Q: The target is an M48 family metallopeptidase from the Terrabacteria group, possibly one domain of it: MSLLIMPNGRVRPRREALQLAEEPHFDPRHVRRVVAAFEREANRAPSMVLSVRSDLPGFKVADARRALTGLPSPGDYAVVIKPLRFRTRPHLSGLCEFDLGRIIVRVPEPFRPFDELVYVSARRKPGGGMRFAWLAEKVRFRSRRDVIRFIYCHEWLHWYLREMQGRRSGAETACDRFALRNFRRRSVTVDDALEALRGTRTQPVPEAYRLAA

The starting design is a 68-residue minibinder: MFDVPDLKDPEDKAAFIISTIRRIVRDGRRAGKSEDQIADLVQEFYYDASKKYGGDVDEVFNSILEAA

Structure prediction before any mutation:
């Protein structure tokens, strides 16, 4: 008897041991063709056209692609630029949606230049316990391009850790450190991400640092 | 058994299905799985997704085959 271990760790009999009449069935030859299509897609060079959508008024797909020039590819993830509504002041908001294969970048609308605190490291305080001293830098975002590149770099590193390294998320200060170092650079590579990850240690997510969904 | 979220928008369902198949193929290749092992996982995902999305899964799978 063969057993199939599910991604969630559960064990069940192989499908041949189950009553197939009770479950939906897709022609196995066609499943192999589906697999082959995704294998060909996975083998293509990362230089294929980035899938981009823009819901931002007056900001077209071509503008979004130009804003992302020189940044590392998110593989097959799409990038979706959305407006960010805010009550009192603009802020940073992004999300890497692993289940849907998308990076969401929210851009304040209407746009005005703004400053934000970016927490790029944490150090454990002497005396034990789980207390931390946070290192923050004040960053000025002068354009939609600045916001898009910063948020993309942050969310791209979440993508990289999850999809390329198989690691769980939670490296928020490393993601912001990577973004801060690189969002204005003409060319950014995986090596730049690896540099930002050096010395990263387990740390809590700061309350003031949480990204809005 | 795959965790299939409760999605209502057909475009979100399609995005989920496509991104999950990509992950199965990529992770399987990285783990050294054979094409048959990967196909078995995709078939398992097909069954689990079909329980929640019905024929919308068939539409996505068929559109992949058409584009191939």
């Amino acid at each position: 008897m063969s057993l199939l271990i599910m991604p969630n760790g559960r064990v069940r009999p192989r499908r041949e041991a189950l009553q197939l009449a009770e479950e939906p069935h897709f022609d196995p030859r066609h499943v192999r063709r589906v697999v082959a299509a995704f294998e060909r897609e996975a083998n293509r060079a990362p230089s294929m056209v980035l899938s981009v959508r823009s819901d931002l008024p007056g900001f077209k797909v071509a503008d979004a692609r130009r804003a992302l020039t020189g940044l590392p590819s998110p593989g097959d993830y799409a990038v979706v630029i959305k407006p960010l509504r805010f009550r009192t002041r603009p802020h940073l908001s992004g999300l890497c949606e692993f289940d849907l294969g998308r990076i969401i970048v929210r851009v304040p609308e209407p746009f005005r230049p703004f400053d934000e605190l970016v927490y790029v490291s944490a150090r454990r305080k002497p005396g034990g316990g789980m207390r931390f001293a946070w290192l923050a830098e004040k960053v000025r975002f002068r354009s939609r391009r600045d916001v898009i590149r910063f948020i993309y770099c942050h969310e791209w590193l979440h993508w990289y850790l999850r999809e390329m390294q198989g690691r769980r998320s939670g490296a928020e200060t490393a993601c912001d450190r990577f973004a801060l170092r690189n969002f204005r650079r003409r060319s950014v590579t995986v090596d730049d991400a690896l540099e930002a990850l050096r010395g990263t240690r387990t740390q809590p997510v700061p309350e003031a640092y949480r990204l809005a969904a | 058994m795959f965790d299939v979220p409760d999605l209502k928008d057909p475009e979100d369902k399609a995005a989920f299905i496509i991104s999950t198949i990509r992950r199965i193929v990529r992770d399987g290749r990285r783990a050294g799985k054979s094409e048959d092992q990967i196909a078995d996982l995709v078939q398992e995902f097909y069954y689990d997704a079909s329980k929640k999305y019905g024929g919308d899964v068939d539409e996505v799978f068929n559109s992949i085959l058409e584009a191939a």

How does it sit?

A: All structures and outcomes here are computed, not measured, and may be mistaken. Three binder helices cover a hydrophobic patch around target Phe26, Val34, Val35 and Phe38. The first also reaches target Leu100 and several acidic residues.

Q: Binder Asp12, in helix 1, touches target Leu100 and pairs with Arg102. Does D12Q gain or lose predicted affinity?

A: It loses predicted affinity, so the start remains the parent. No reliable pose emerges, but the missing negative charge is a likely cause.

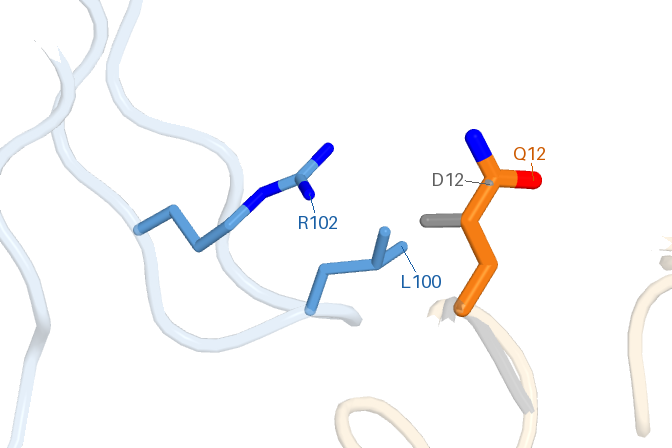
D12Q laid onto the parent's pose by target Leu100 and Arg102, with the old side chain gray, the new one orange and target residues blue. Here and below, any dashes link polar atoms that lie close in one sampled model; the text follows the consensus of the predictions, so the two can differ.

Q: Binder Arg26, in helix 1, forms a salt bridge with target Glu163. Is R26W predicted to improve on the parent?

A: No, it is a step backward. Its placement is uncertain, though tryptophan cannot keep that bridge and may be too bulky.

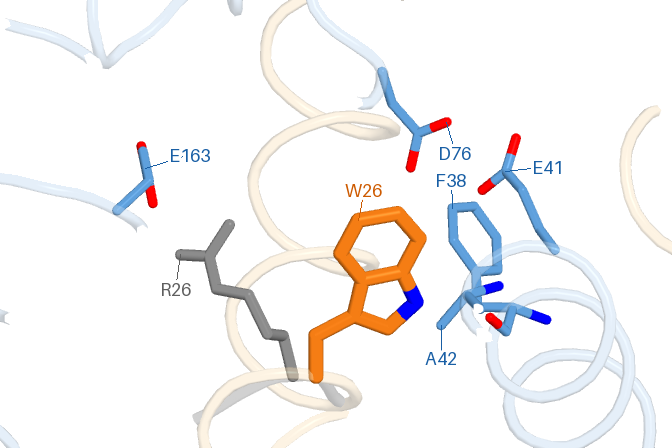
R26W overlaid on the parent's pose near target Glu41, Asp76 and Glu163.

Q: Binder Glu35, in helix 2, lies near target Glu39. How does E35R stack up against the parent?

A: Far ahead in predicted binding, and it becomes the parent. Arg35 bridges to target Glu39 and rests against Val35 and Ala36. Relief of charge repulsion and added packing probably both help.

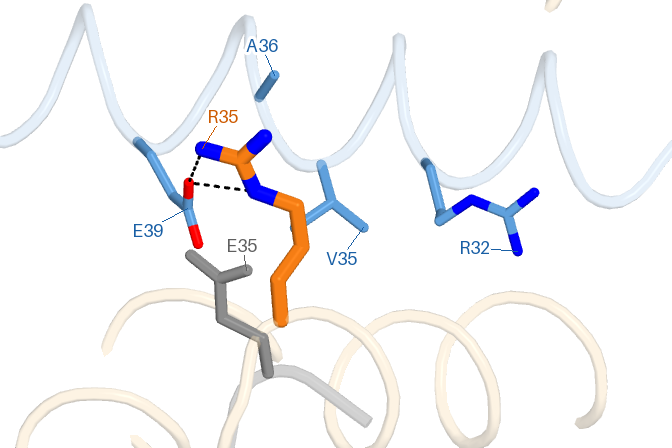
E35R beside target Val35, Ala36 and Glu39.

Q: Binder Phe61, in helix 3, contacts target Phe26. Is F61L a help or a hindrance?

A: Neither, by prediction, so Phe61 stays. Leucine still meets target Phe26, as binder Asp58 now does, suggesting the ring is dispensable.

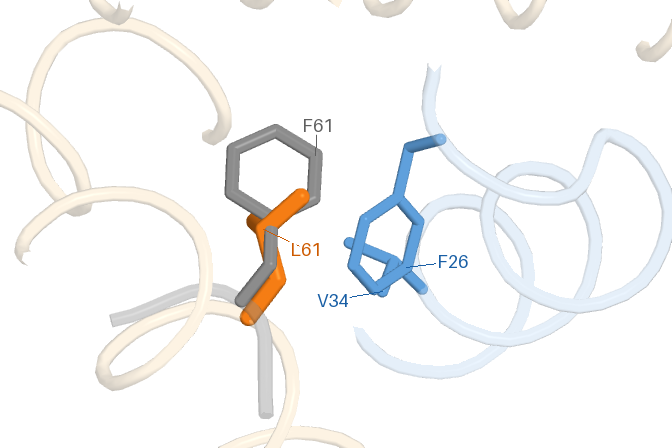
F61L with target Phe26 and Val34.

Q: Binder Tyr47, in helix 2, lies against target Glu23 and Pro24. Is Y47I a gain or a loss?

A: Seemingly a wash for modelled binding, and the parent stands. Isoleucine reaches the same residues, so this contact appears undemanding.

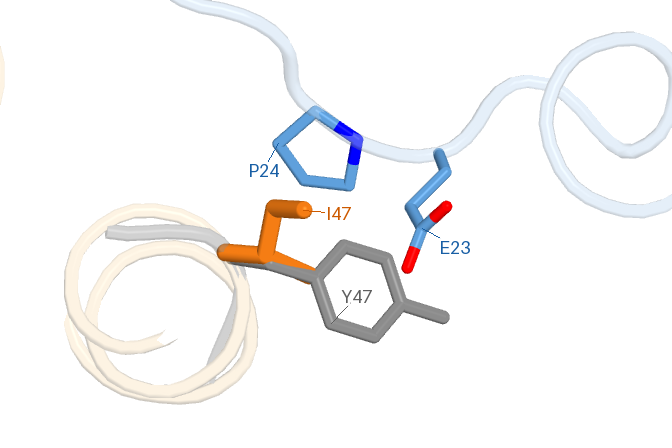
Y47I next to target Glu23 and Pro24.

Q: Binder Phe16, in helix 1, touches target Asp99. Does F16Y reduce predicted binding?

A: No, it holds. Tyrosine touches target Leu100 as well, to no evident benefit, and the change is not kept.

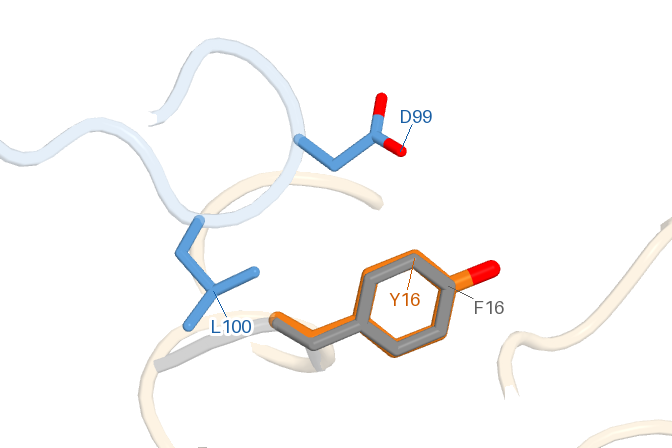
F16Y alongside target Asp99 and Leu100.

Q: Binder Arg35 contacts target Val35 and Ala36 and pairs with Glu39. Does R35F raise or lower expected affinity?

A: Neither; expected affinity is about unchanged, and Arg35 stays. Phenylalanine covers those residues plus target Arg32, while several contacts shift elsewhere. Since it manages without a salt bridge, replacing glutamate with something that packs well may be what counts.

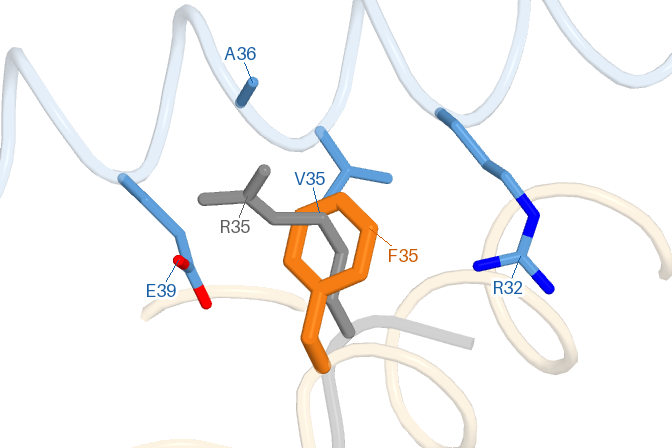
R35F against target Arg32, Val35, Ala36 and Glu39.

Q: Binder Arg22, in helix 1, rests on target Phe38 and bridges to Glu41 and Asp76. Is R22L a predicted improvement?

A: No, a large step backward, and it is dropped. The mutant has no dependable pose. Leucine presumably leaves both acids without their partner.

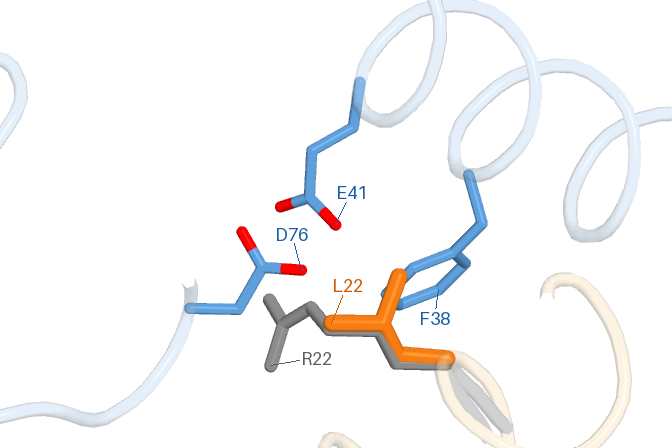
R22L placed on the parent's pose by target Phe38, Glu41 and Asp76.

Q: Binder Gln43, in helix 2, touches target His25 and Phe26, hydrogen bonding to the latter's backbone. How does Q43T compare with the parent?

A: Roughly level in the predictions, so Gln43 stays. Threonine only grazes target Val31. Contacts rearrange along the nearby loop, where binder Asp58 now meets target His25 and Phe26, perhaps compensating.

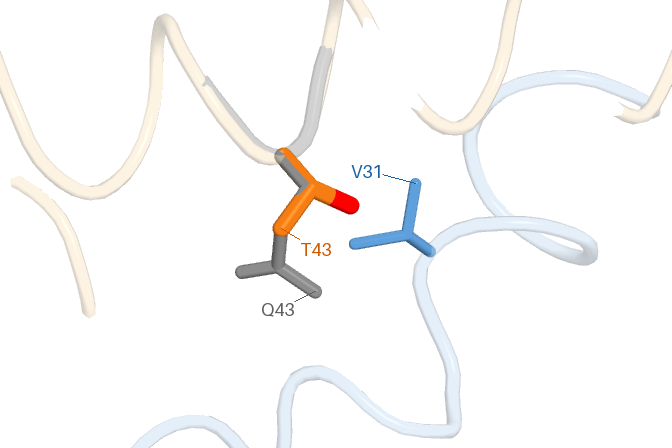
Q43T near target Val31, with the parent laid onto the mutant's pose.

Q: Back at binder Arg22, with its contacts to target Phe38, Glu41 and Asp76, does R22H help or hinder?

A: It greatly hinders predicted binding, so Arg22 stays. The pose is uncertain. Histidine is shorter and mostly neutral, so, like leucine, it probably lacks the reach and charge these acids favor.

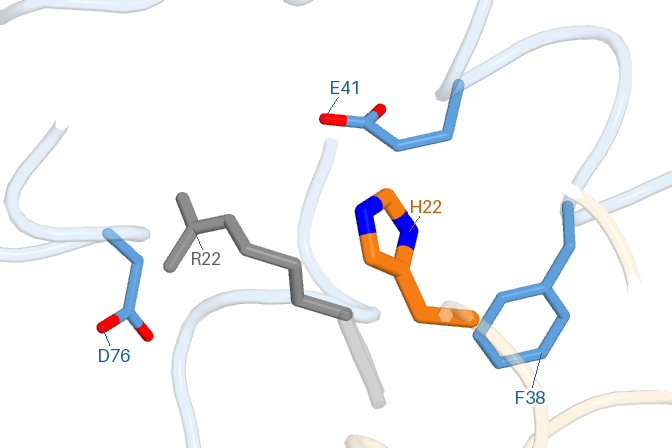
R22H with target Phe38, Glu41 and Asp76.

Q: Binder Arg29, in helix 1, touches target Ala42 and hydrogen bonds to Asn43. Is R29N a predicted gain or loss?

A: Seemingly neither, and the parent stands. Asparagine merely brushes target Glu39, which suggests the old contacts contribute little.

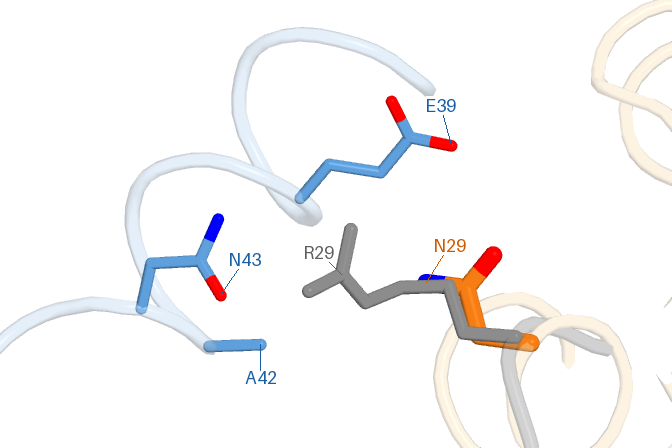
R29N near target Glu39, Ala42 and Asn43.

Q: Binder Val25, in helix 1, sits against target Val35, Phe38 and Glu39. Does V25R reduce binding?

A: Yes, predicted binding falls sharply, and Val25 stays. There is no trustworthy pose, but a long, charged side chain probably cannot fit this close against the target helix.

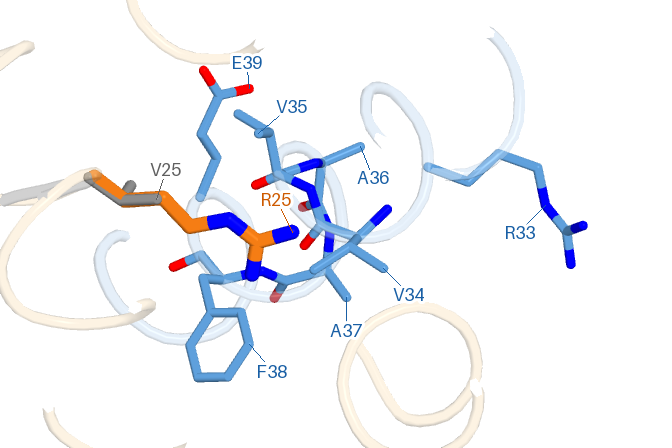
V25R superimposed on the parent's pose by target Val35, Phe38 and Glu39.

Q: Binder Ser19, in helix 1, touches target Leu100 and hydrogen bonds to the Asp99 backbone. Does S19H gain or lose affinity?

A: It gains predicted affinity and becomes the parent, keeping E35R. His19 nestles against target Tyr77, Asp99, Leu100 and Gly101. It hydrogen bonds to the target's Phe98 backbone, while binder Arg23 loses its bond there. The ring's broader packing likely explains the gain.

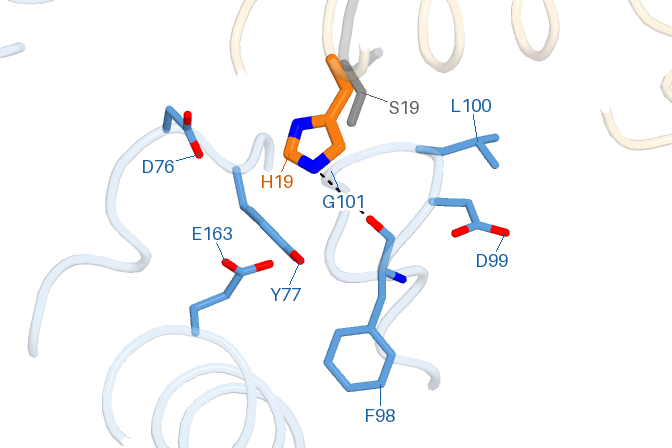
S19H among target Tyr77, Phe98, Asp99, Leu100 and Gly101.

Q: Binder Ile64, in helix 3, contacts target Val34 and Phe38. Is I64Y predicted to improve on this parent?

A: No, it is roughly equal and is not kept. Tyrosine retains only target Phe38. Binder Phe61 picks up target Val34, possibly offsetting packing lost here and at binder Ile21 and Val25.

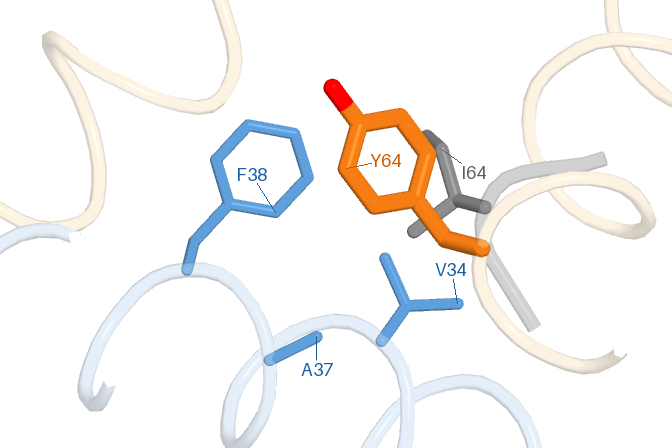
I64Y beside target Val34, Ala37 and Phe38.

Q: Binder His19 touches target Tyr77 and the stretch from Phe98 to Gly101. How does H19N stack up?

A: Far behind in predicted binding, so His19 stays. Asparagine keeps the bond to the target's Phe98 backbone but loses the packing, again suggesting the ring matters. Binder Glu11 also loses its bridge to target Arg53, and binder Arg23 nears the like-charged target Arg162. Added backbone bonds from binder Arg23 and Arg30 apparently cannot compensate.

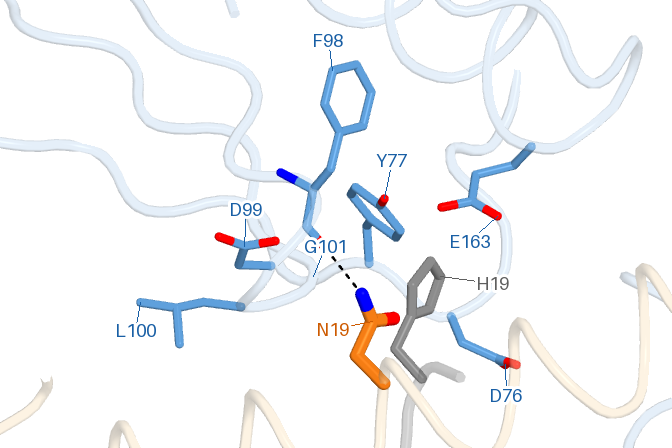
H19N among target Tyr77, Phe98, Asp99, Leu100 and Gly101.

Q: Binder Asp36, in helix 2, pairs with target Arg32. Is D36E a help or a hindrance?

A: Neither, really, for computed binding, so Asp36 stays. Glutamate keeps the bridge, so either acid seems to serve. Binder Arg26 gains a bridge to target Glu41 without clear benefit.

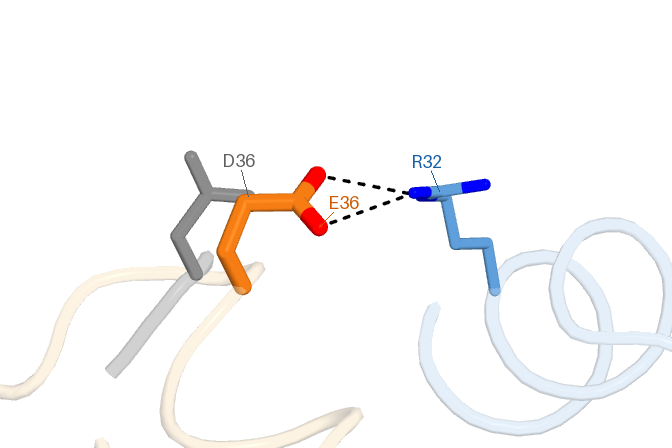
D36E facing target Arg32.

Q: Which design comes out best overall?

A: The mutant carrying E35R and S19H, which has a confidently modelled interface and is predicted to bind far better than the start: MFDVPDLKDPEDKAAFIIHTIRRIVRDGRRAGKSRDQIADLVQEFYYDASKKYGGDVDEVFNSILEAA

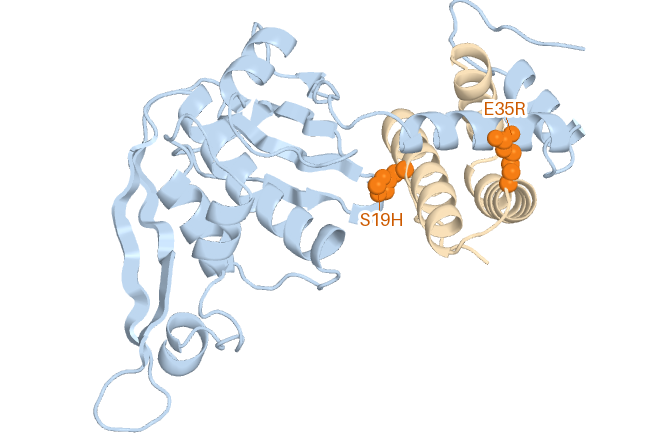
The final complex, with the target pale blue, the binder pale orange, and the S19H and E35R side chains as orange spheres.

Q: What does this target want from a binder?

A: The predictions favor hydrophobic packing edged with complementary charges. On binder helix 1, they favor compact Val25 against the target helix, long, positive Arg22 reaching target Glu41 and Asp76, and a His19 ring beside target Tyr77 and Leu100. Binder Asp12 and Arg26 also look worth keeping. At binder position 35, arginine and phenylalanine serve about equally. Binder positions 16, 29, 36, 43, 47, 61 and 64 each tolerate the one substitute tried.

The predictions disfavor an acid facing target Glu39 and, in the binder, a long, charged residue at 25, a small polar one at 19, or giving up the charges at 12, 26 and especially 22.